The target is a response regulatory domain-containing protein from the Parcubacteria group, and its site poses a problem of mixed chemistry. Greasy and aromatic side chains lie among acids and lysines, so a binder has to cover nonpolar surface while giving the nearby charges suitable partners. Every structure and outcome described here comes from computation, not measurement.

Target sequence: MNSKPLVLIVDDEPEMLDIYGTVLRQAGFDVVLARDGQEGIGVAKKTHPDLILMDIKMPVLDGMDATMKLKSDEATRDIKVVFLTAFGDPEVDKKVAHAYGAIDFVKKGATSLDEFARLVGGYIAKGDVGNAPTPS

Starting minibinder, 83 residues: SEVYERAKPFLDMIVAKVVYWLQEEGTKAVGPLETEWLLELMDKLAEKARELFEAGKSPEEISEGAKARARELFAEYVRRKFQ

The predicted pose of the binder on its target:
Amino acid sequence: MNSKPLVLIVDDEPEMLDIYGTVLRQAGFDVVLARDGQEGIGVAKKTHPDLILMDIKMPVLDGMDATMKLKSDEATRDIKVVFLTAFGDPEVDKKVAHAYGAIDFVKKGATSLDEFARLVGGYIAKGDVGNAPTPS
Amino acid sequence: SEVYERAKPFLDMIVAKVVYWLQEEGTKAVGPLETEWLLELMDKLAEKARELFEAGKSPEEISEGAKARARELFAEYVRRKFQ
């Protein structure tokens, strides 16, 4: 497959979708967008992205619950997820991400847009480091 | 026990969400929280979640118990750090 890597961005703030979408497209990624966790799940099933950038605090279905659902479904559990957050302790948030089967957290605004694009490329190139725990 | 080990990933998700929620509220109240304390909080909430699970509590009761424990520990943290 010689297609561009595909990134799904899930965020309820239109400005964030526009900024990150533009930056990633300019960096050579294909981008699809969703505005809440439920829409994000639907788009993920339809498009099978290489990476999901999942905002946590969203209406309808938050990013943690959306990720749990993605990791519980065999069709989507292997899709890499990175959480986007506005705050938090990086070391602690990484452990939170791993409990849900996401591979990392990225704090919004903590990096330049060029560095953000490089981080995304790095996550896509890495092997998956863990899966979400099975709920029971 | 083996029953607990099968439930542990689910209990860890409950604890992780409580910790994330506490970080948001705590940061608004007193600014950034100490990393070492947050890691200790996660361990203590895991202990509480296990206790409630072994007592037969529902997932909702475990979540509420973990939140209540988190509030107690946060009050102690604030008292120690700022008084």

The binder's first helix lies across the target's nonpolar residues, including Met64, Phe87 and Tyr100, while its second helix meets the target around Val92 and Lys95. Each trial makes one or more swaps in the template, the best binder so far, and is compared with it. The starting design is the first template.

## Trial 1: positions 12 and 34

The swaps are aspartate 12 to alanine and glutamate 34 to serine. Asp12, in the first helix, grazes target Ala99, and Glu34, in a loop, has no lasting target contact. Predicted binding goes down sharply. The complex cannot be modeled with confidence, and the slight contact at stake does not explain such a loss.

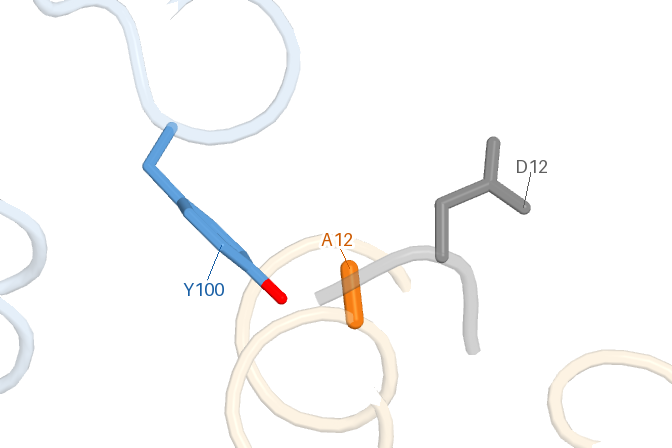
Aspartate 12 to alanine near target Tyr100, with the old side chain in gray, the new one in orange and the target in blue. Only one of the repeated predictions is pictured each time, with dashes for its possible hydrogen bonds; the text follows the consensus of the predictions, so the two can differ.

## Trial 2: position 20

The swap is tyrosine 20 to alanine, in the first helix. Tyr20 rests against target Ile56, Met64, Phe87 and Phe105 and hydrogen-bonds to target Thr85. The change renders the modeled binder less sticky. Alanine still meets Met64 and Phe87 but reaches none of the others, which suggests that a methyl group cannot replace the ring's fit in this nonpolar pocket.

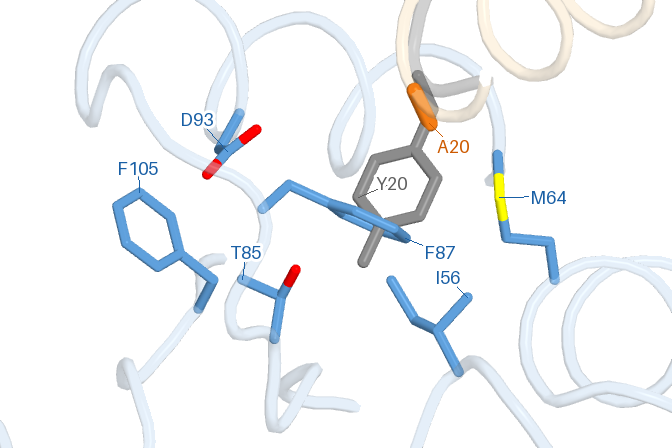
Tyrosine 20 to alanine, with target Ile56, Met64, Thr85, Phe87 and Phe105.

## Trial 3: position 9

This trial changes proline 9 to leucine, at a first-helix position with no persistent target contact. As modeled, the swap appears to impair binding. Leucine makes no stable contact either, so the interface offers no explanation. Proline's restraint on the backbone may help shape the start of the helix.

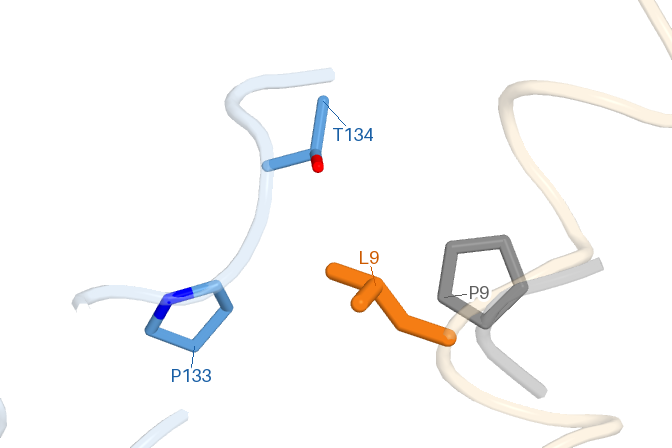
Proline 9 to leucine, with target Pro133 and Thr134.

## Trial 4: position 12

Aspartate 12 to isoleucine places a branched, nonpolar side chain where the acid brushes target Ala99. The binder is now predicted to bind much less readily. No reliable placement emerges. This swap stands alone, so position 12 evidently matters more than its faint contact suggests.

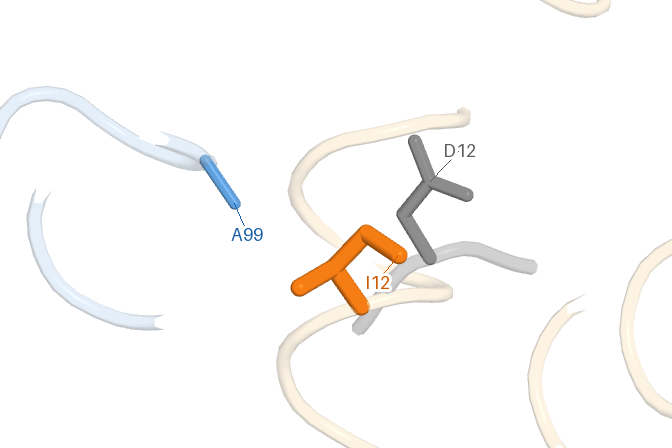
Aspartate 12 to isoleucine, with target Ala99.

## Trial 5: positions 16, 20 and 39

The swaps are alanine 16 to valine, tyrosine 20 to phenylalanine and leucine 39 to methionine. Ala16 lies against target Val96 and Tyr100, Tyr20 fills its pocket and bonds to target Thr85, and Leu39, in the second helix, touches target Val92 and Lys95. Computed binding falls steeply, and the binder's placement becomes uncertain. Valine may crowd a close-fitting spot, but its effect cannot be separated from those of the missing hydroxyl and the methionine.

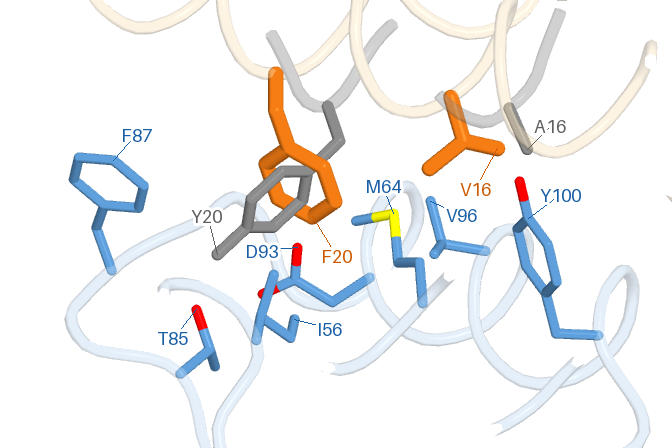
Tyrosine 20 to phenylalanine and alanine 16 to valine, with target Met64, Thr85, Phe87, Val96 and Tyr100.

## Trial 6: positions 10, 39 and 42

This trial combines phenylalanine 10 to glutamine, leucine 39 to glutamine and methionine 42 to phenylalanine. Phe10 has no regular target partner, Leu39 meets target Val92 and Lys95, and Met42, also in the second helix, leans on that lysine. Together they make the predicted binder less sticky.

Gln39 trades its packing for a hydrogen bond to target Glu91, which binder Thr35 no longer packs against. Phe42 spreads over target Val92, Lys95 and Val96, and Gln10 gains nothing. An exposed hydrogen bond may be a poor exchange for nonpolar packing, though no swap is isolated.

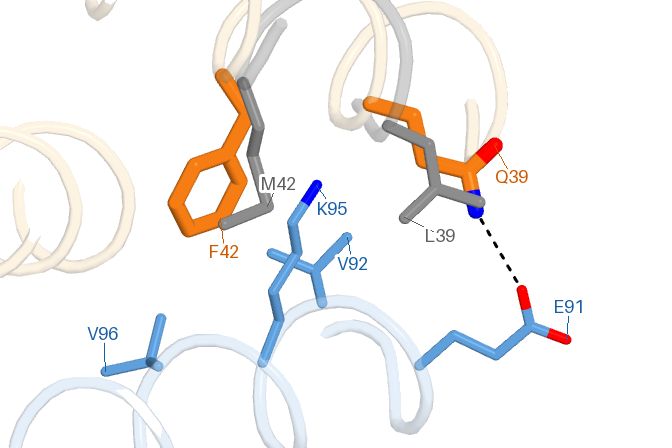
Methionine 42 to phenylalanine and leucine 39 to glutamine, with target Glu91, Val92, Lys95 and Val96.

## Trial 7: positions 24, 33 and 38

The swaps are glutamate 24 to arginine, leucine 33 to isoleucine and leucine 38 to proline. Glu24, in the first helix, forms a salt bridge with target Lys57 and touches target Phe87. Leu33 is a loop residue without a stable contact, and Leu38 rests on target Val92. The modeled combination severely impairs binding and yields no dependable complex. Arginine would face a like charge and proline could disrupt the second helix, so either may be responsible.

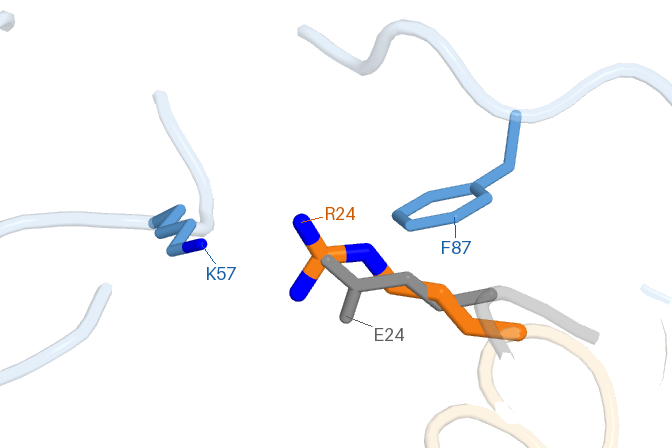
Glutamate 24 to arginine, with target Lys57 and Phe87.

## Trial 8: position 12

Aspartate 12 to serine puts a small, neutral, polar residue at the glancing contact with target Ala99. The binder is expected to bind far less readily. Again it has no trustworthy placement. Polarity alone seems insufficient here, for reasons the contacts do not reveal.

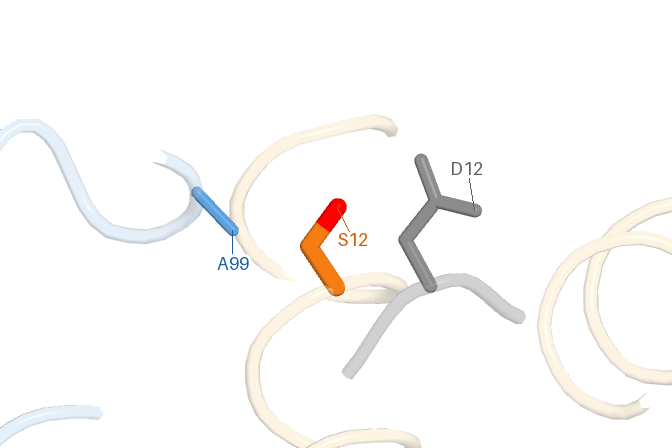
Aspartate 12 to serine, with target Ala99.

## Trial 9: position 20

Tyrosine 20 to leucine replaces the ring that contacts target Ile56, Met64, Thr85, Phe87 and Phe105. Predicted binding drops greatly, and the complex is left unresolved. Leucine fares worse than the smaller alanine, so greasy bulk is not enough. The pocket probably favors tyrosine's particular shape and reach.

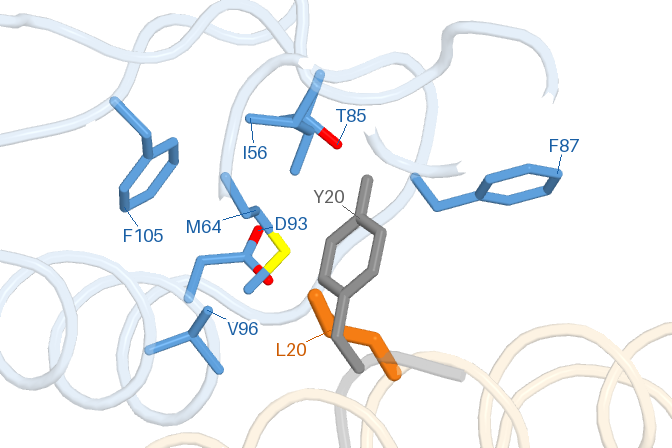
Tyrosine 20 to leucine, with target Ile56, Met64, Thr85, Phe87 and Phe105.

## Trial 10: positions 2, 10 and 42

The swaps are glutamate 2 to serine, phenylalanine 10 to glutamine and methionine 42 to isoleucine. Of the old residues, only Met42 holds a target contact, with Lys95. The set leaves the binder less sticky in the prediction. Ile42 keeps that contact and the other new residues add none, while binder Tyr20 loses its packing on target Phe87. That loss may contribute, as may the removal of Phe10, which this trial shares with trial 6.

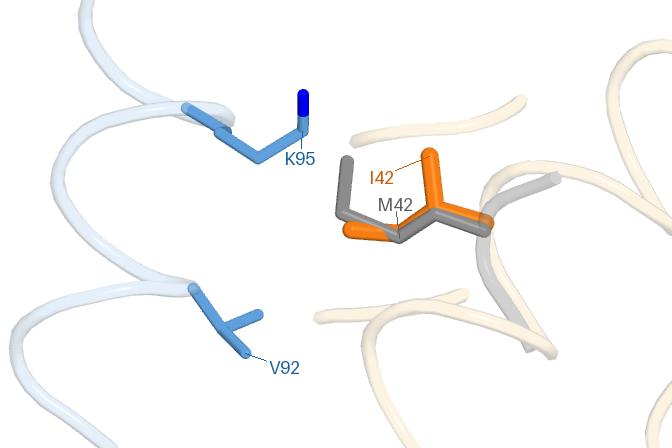
Methionine 42 to isoleucine, with target Val92 and Lys95.

## Trial 11: positions 9, 10 and 24

This trial brings together proline 9 to valine, phenylalanine 10 to serine and glutamate 24 to proline. Pro9 and Phe10 lack regular target contacts, whereas Glu24 engages target Lys57 and Phe87. In the model, these swaps appear to weaken binding. Pro24 still touches Phe87 but cannot form the salt bridge, and binder Trp21 now packs against Lys57. Val9 and Ser10 find no partner. The lost charge pair is a plausible cost, although the other swaps confound it.

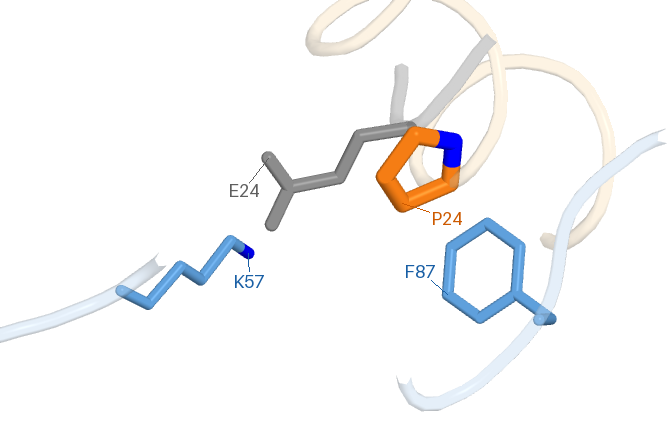
Glutamate 24 to proline, with target Lys57 and Phe87.

## Trial 12: positions 2 and 12

The swaps are glutamate 2 to asparagine and aspartate 12 to lysine. Glu2 sits in the opening loop without a target partner, and Asp12 skims target Ala99. The binder is now predicted to bind more readily, and both swaps enter the template.

Asn2 has no stable contact and Lys12 only skims Ala99, so contacts do not explain the gain. Removing acids might suit a site that carries several of its own, but that cannot be the whole reason, since every neutral replacement at position 12 fares badly. That position may need a charge of either sign. Neither swap can claim the improvement alone.

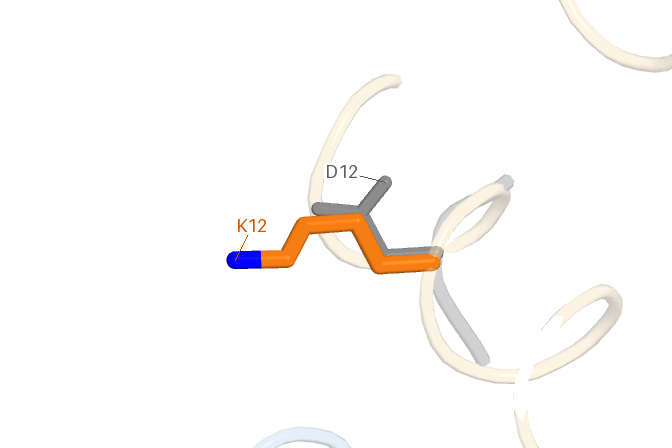
Aspartate 12 to lysine, with no target residue near enough to be drawn.

## Trial 13: positions 66 and 71

Alanine 66 to leucine and arginine 71 to glutamate alter third-helix residues that have no sustained contact with the target. Computed binding goes down. The new side chains also lack contacts, so any cause is probably indirect, such as altered helix packing or a more negative binder.

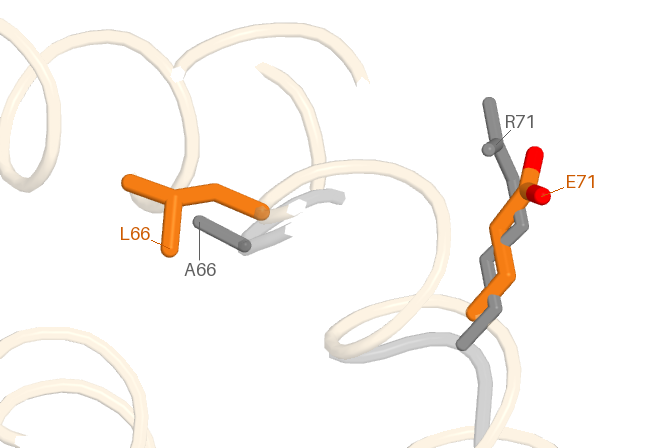
Alanine 66 to leucine and arginine 71 to glutamate, with no target residue within drawing range.

## Trial 14: position 69

The swap is arginine 69 to leucine, at another third-helix position that does not engage the target. It makes the modeled binder less sticky. Leucine gains no contact, leaving the result unexplained at the interface. As in trial 13, a positive charge is lost, which may matter for the fold or for longer-range attraction.

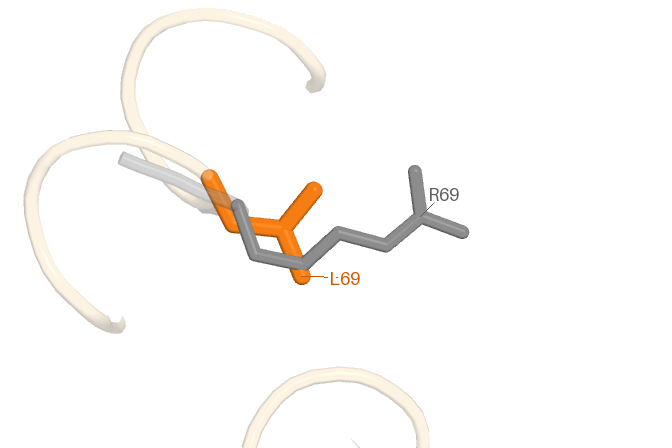
Arginine 69 to leucine, with no target residue close enough to show.

## Trial 15: positions 7, 24 and 35

The swaps are alanine 7 to serine, glutamate 24 to arginine and threonine 35 to serine. Ala7, in the opening loop, has no target partner. Glu24 pairs with target Lys57 and packs against it and Phe87. Thr35, in the second helix, hydrogen-bonds to target Asp89 and packs against it and Glu91. The modeled trio greatly impairs binding, and no credible complex results. Both designs with Arg24 end this way, which is consistent with repulsion from Lys57, although neither tests it alone.

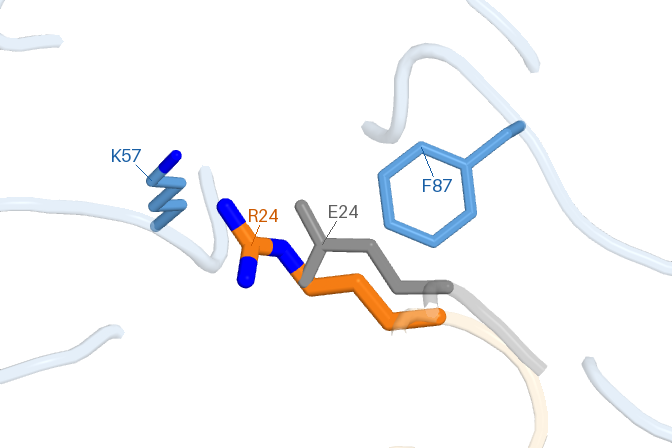
Glutamate 24 to arginine, beside target Lys57 and Phe87.

## Trial 16: positions 22, 34 and 66

This trial combines leucine 22 to arginine, in the first helix, with glutamate 34 to serine and alanine 66 to leucine. None of the old residues holds a target contact. The binder is expected to bind more readily, and all three swaps join the template.

The new residues make no stable contacts themselves. Binder Gln23 gains packing on target Gly88, while binder Tyr20 loses its hydrogen bond to target Thr85 and its contact with Phe105, so neither appears indispensable. A small repositioning or the added positive charge may underlie the gain. Ser34 and Leu66 also occur in trials 1 and 13, a reminder that a losing combination does not rule out each member.

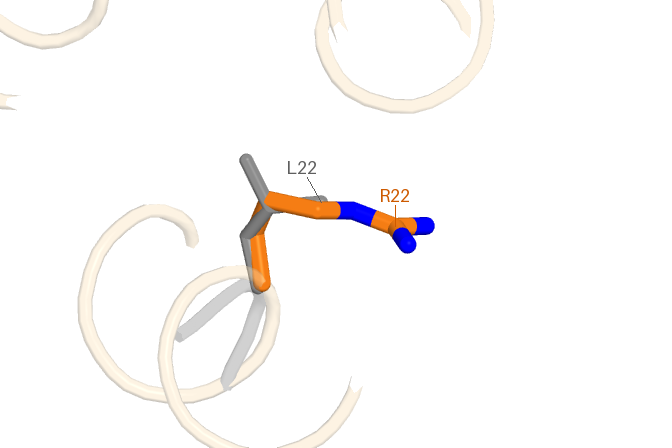
Leucine 22 to arginine, with no target residue near enough to appear.

## Trial 17: position 8

The swap is lysine 8 to serine, at an opening-loop position with no lasting target contact. Predicted binding goes up, and the swap is carried into the template. Ser8 has no target partner, but binder Glu5 gains a salt bridge with target Lys95, while binder Gln23 loses a contact with target Phe87. Removing the nearby lysine may free Glu5 to pair with the target. More positive charge is therefore not favored everywhere.

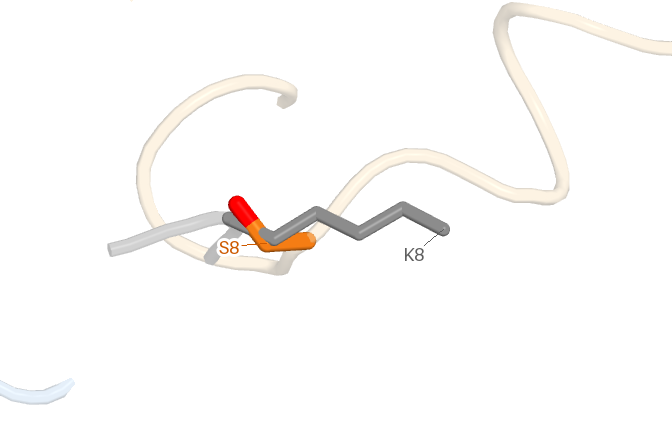
Lysine 8 to serine, with no target residue close enough to be drawn.

## Trial 18: position 42

Methionine 42 to tyrosine replaces the flexible side chain that leans on target Lys95. It renders the binder far less sticky in the prediction. Tyr42 still touches Lys95, but the binder shifts on the target, losing the salt bridge from its Glu5 to Lys95 and the packing of its Tyr20 on target Val96. Methionine probably adapts to this space better than a rigid ring does, in keeping with the losses in the combinations containing Phe42 or Ile42.

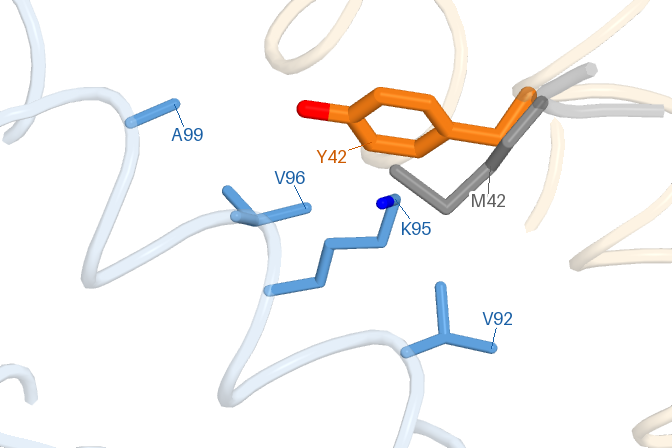
Methionine 42 to tyrosine, with target Val92, Lys95, Val96 and Ala99.

## What the predictions favor

The best design comes from trial 17 and carries Asn2, Ser8, Lys12, Arg22, Ser34 and Leu66. Its modeled interface is confident, and its predicted binding is far better than that of the start.

Final sequence: SNVYERASPFLKMIVAKVVYWRQEEGTKAVGPLSTEWLLELMDKLAEKARELFEAGKSPEEISEGLKARARELFAEYVRRKFQ

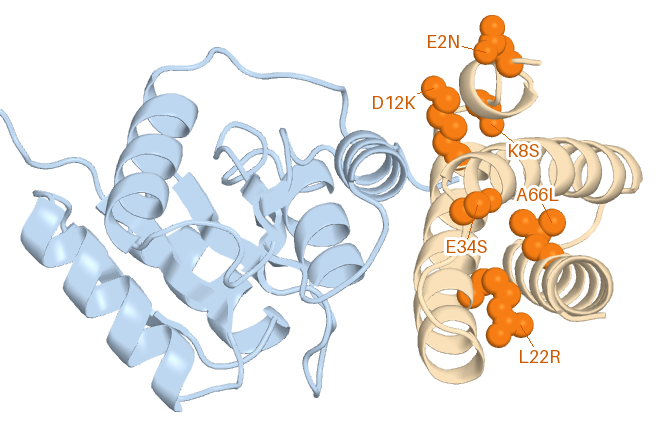
The whole final complex, with the target in pale blue, the binder in pale orange and the side chains that differ from the start as orange spheres.

The predictions favor keeping the first helix's nonpolar face intact. Tyr20 has the most direct support, resting on target Ile56, Met64, Phe87 and Val96. Beside it, Trp21 covers target Ile56, Lys57 and Met64, Met13 meets target Met68 and Tyr100, and the small Ala16 fits against target Val96. Trp21 and Met13 are never varied, so their roles are read from the structure alone.

Around this core, the modeled interface pairs opposite charges: binder Lys17 with target Asp62 and Asp65, binder Glu24 with target Lys57, and binder Glu5 with target Lys95. Binder Gln23 hydrogen-bonds to target Asp93 and the backbone of Asp89. On the second helix, Thr35 also bonds to target Asp89, while the aliphatic Leu38 and Leu39 and the flexible Met42 cover target Val92 and Lys95.

The predictions disfavor alanine or leucine at binder position 20, a neutral residue at 12, tyrosine at 42, and leucine at 9 or 69. Less certainly, they argue against losing the acid at 24 or the ring at 10. Every gain comes from positions with little or no target contact, so the favored approach is to preserve the contacting side chains and tune the residues around them.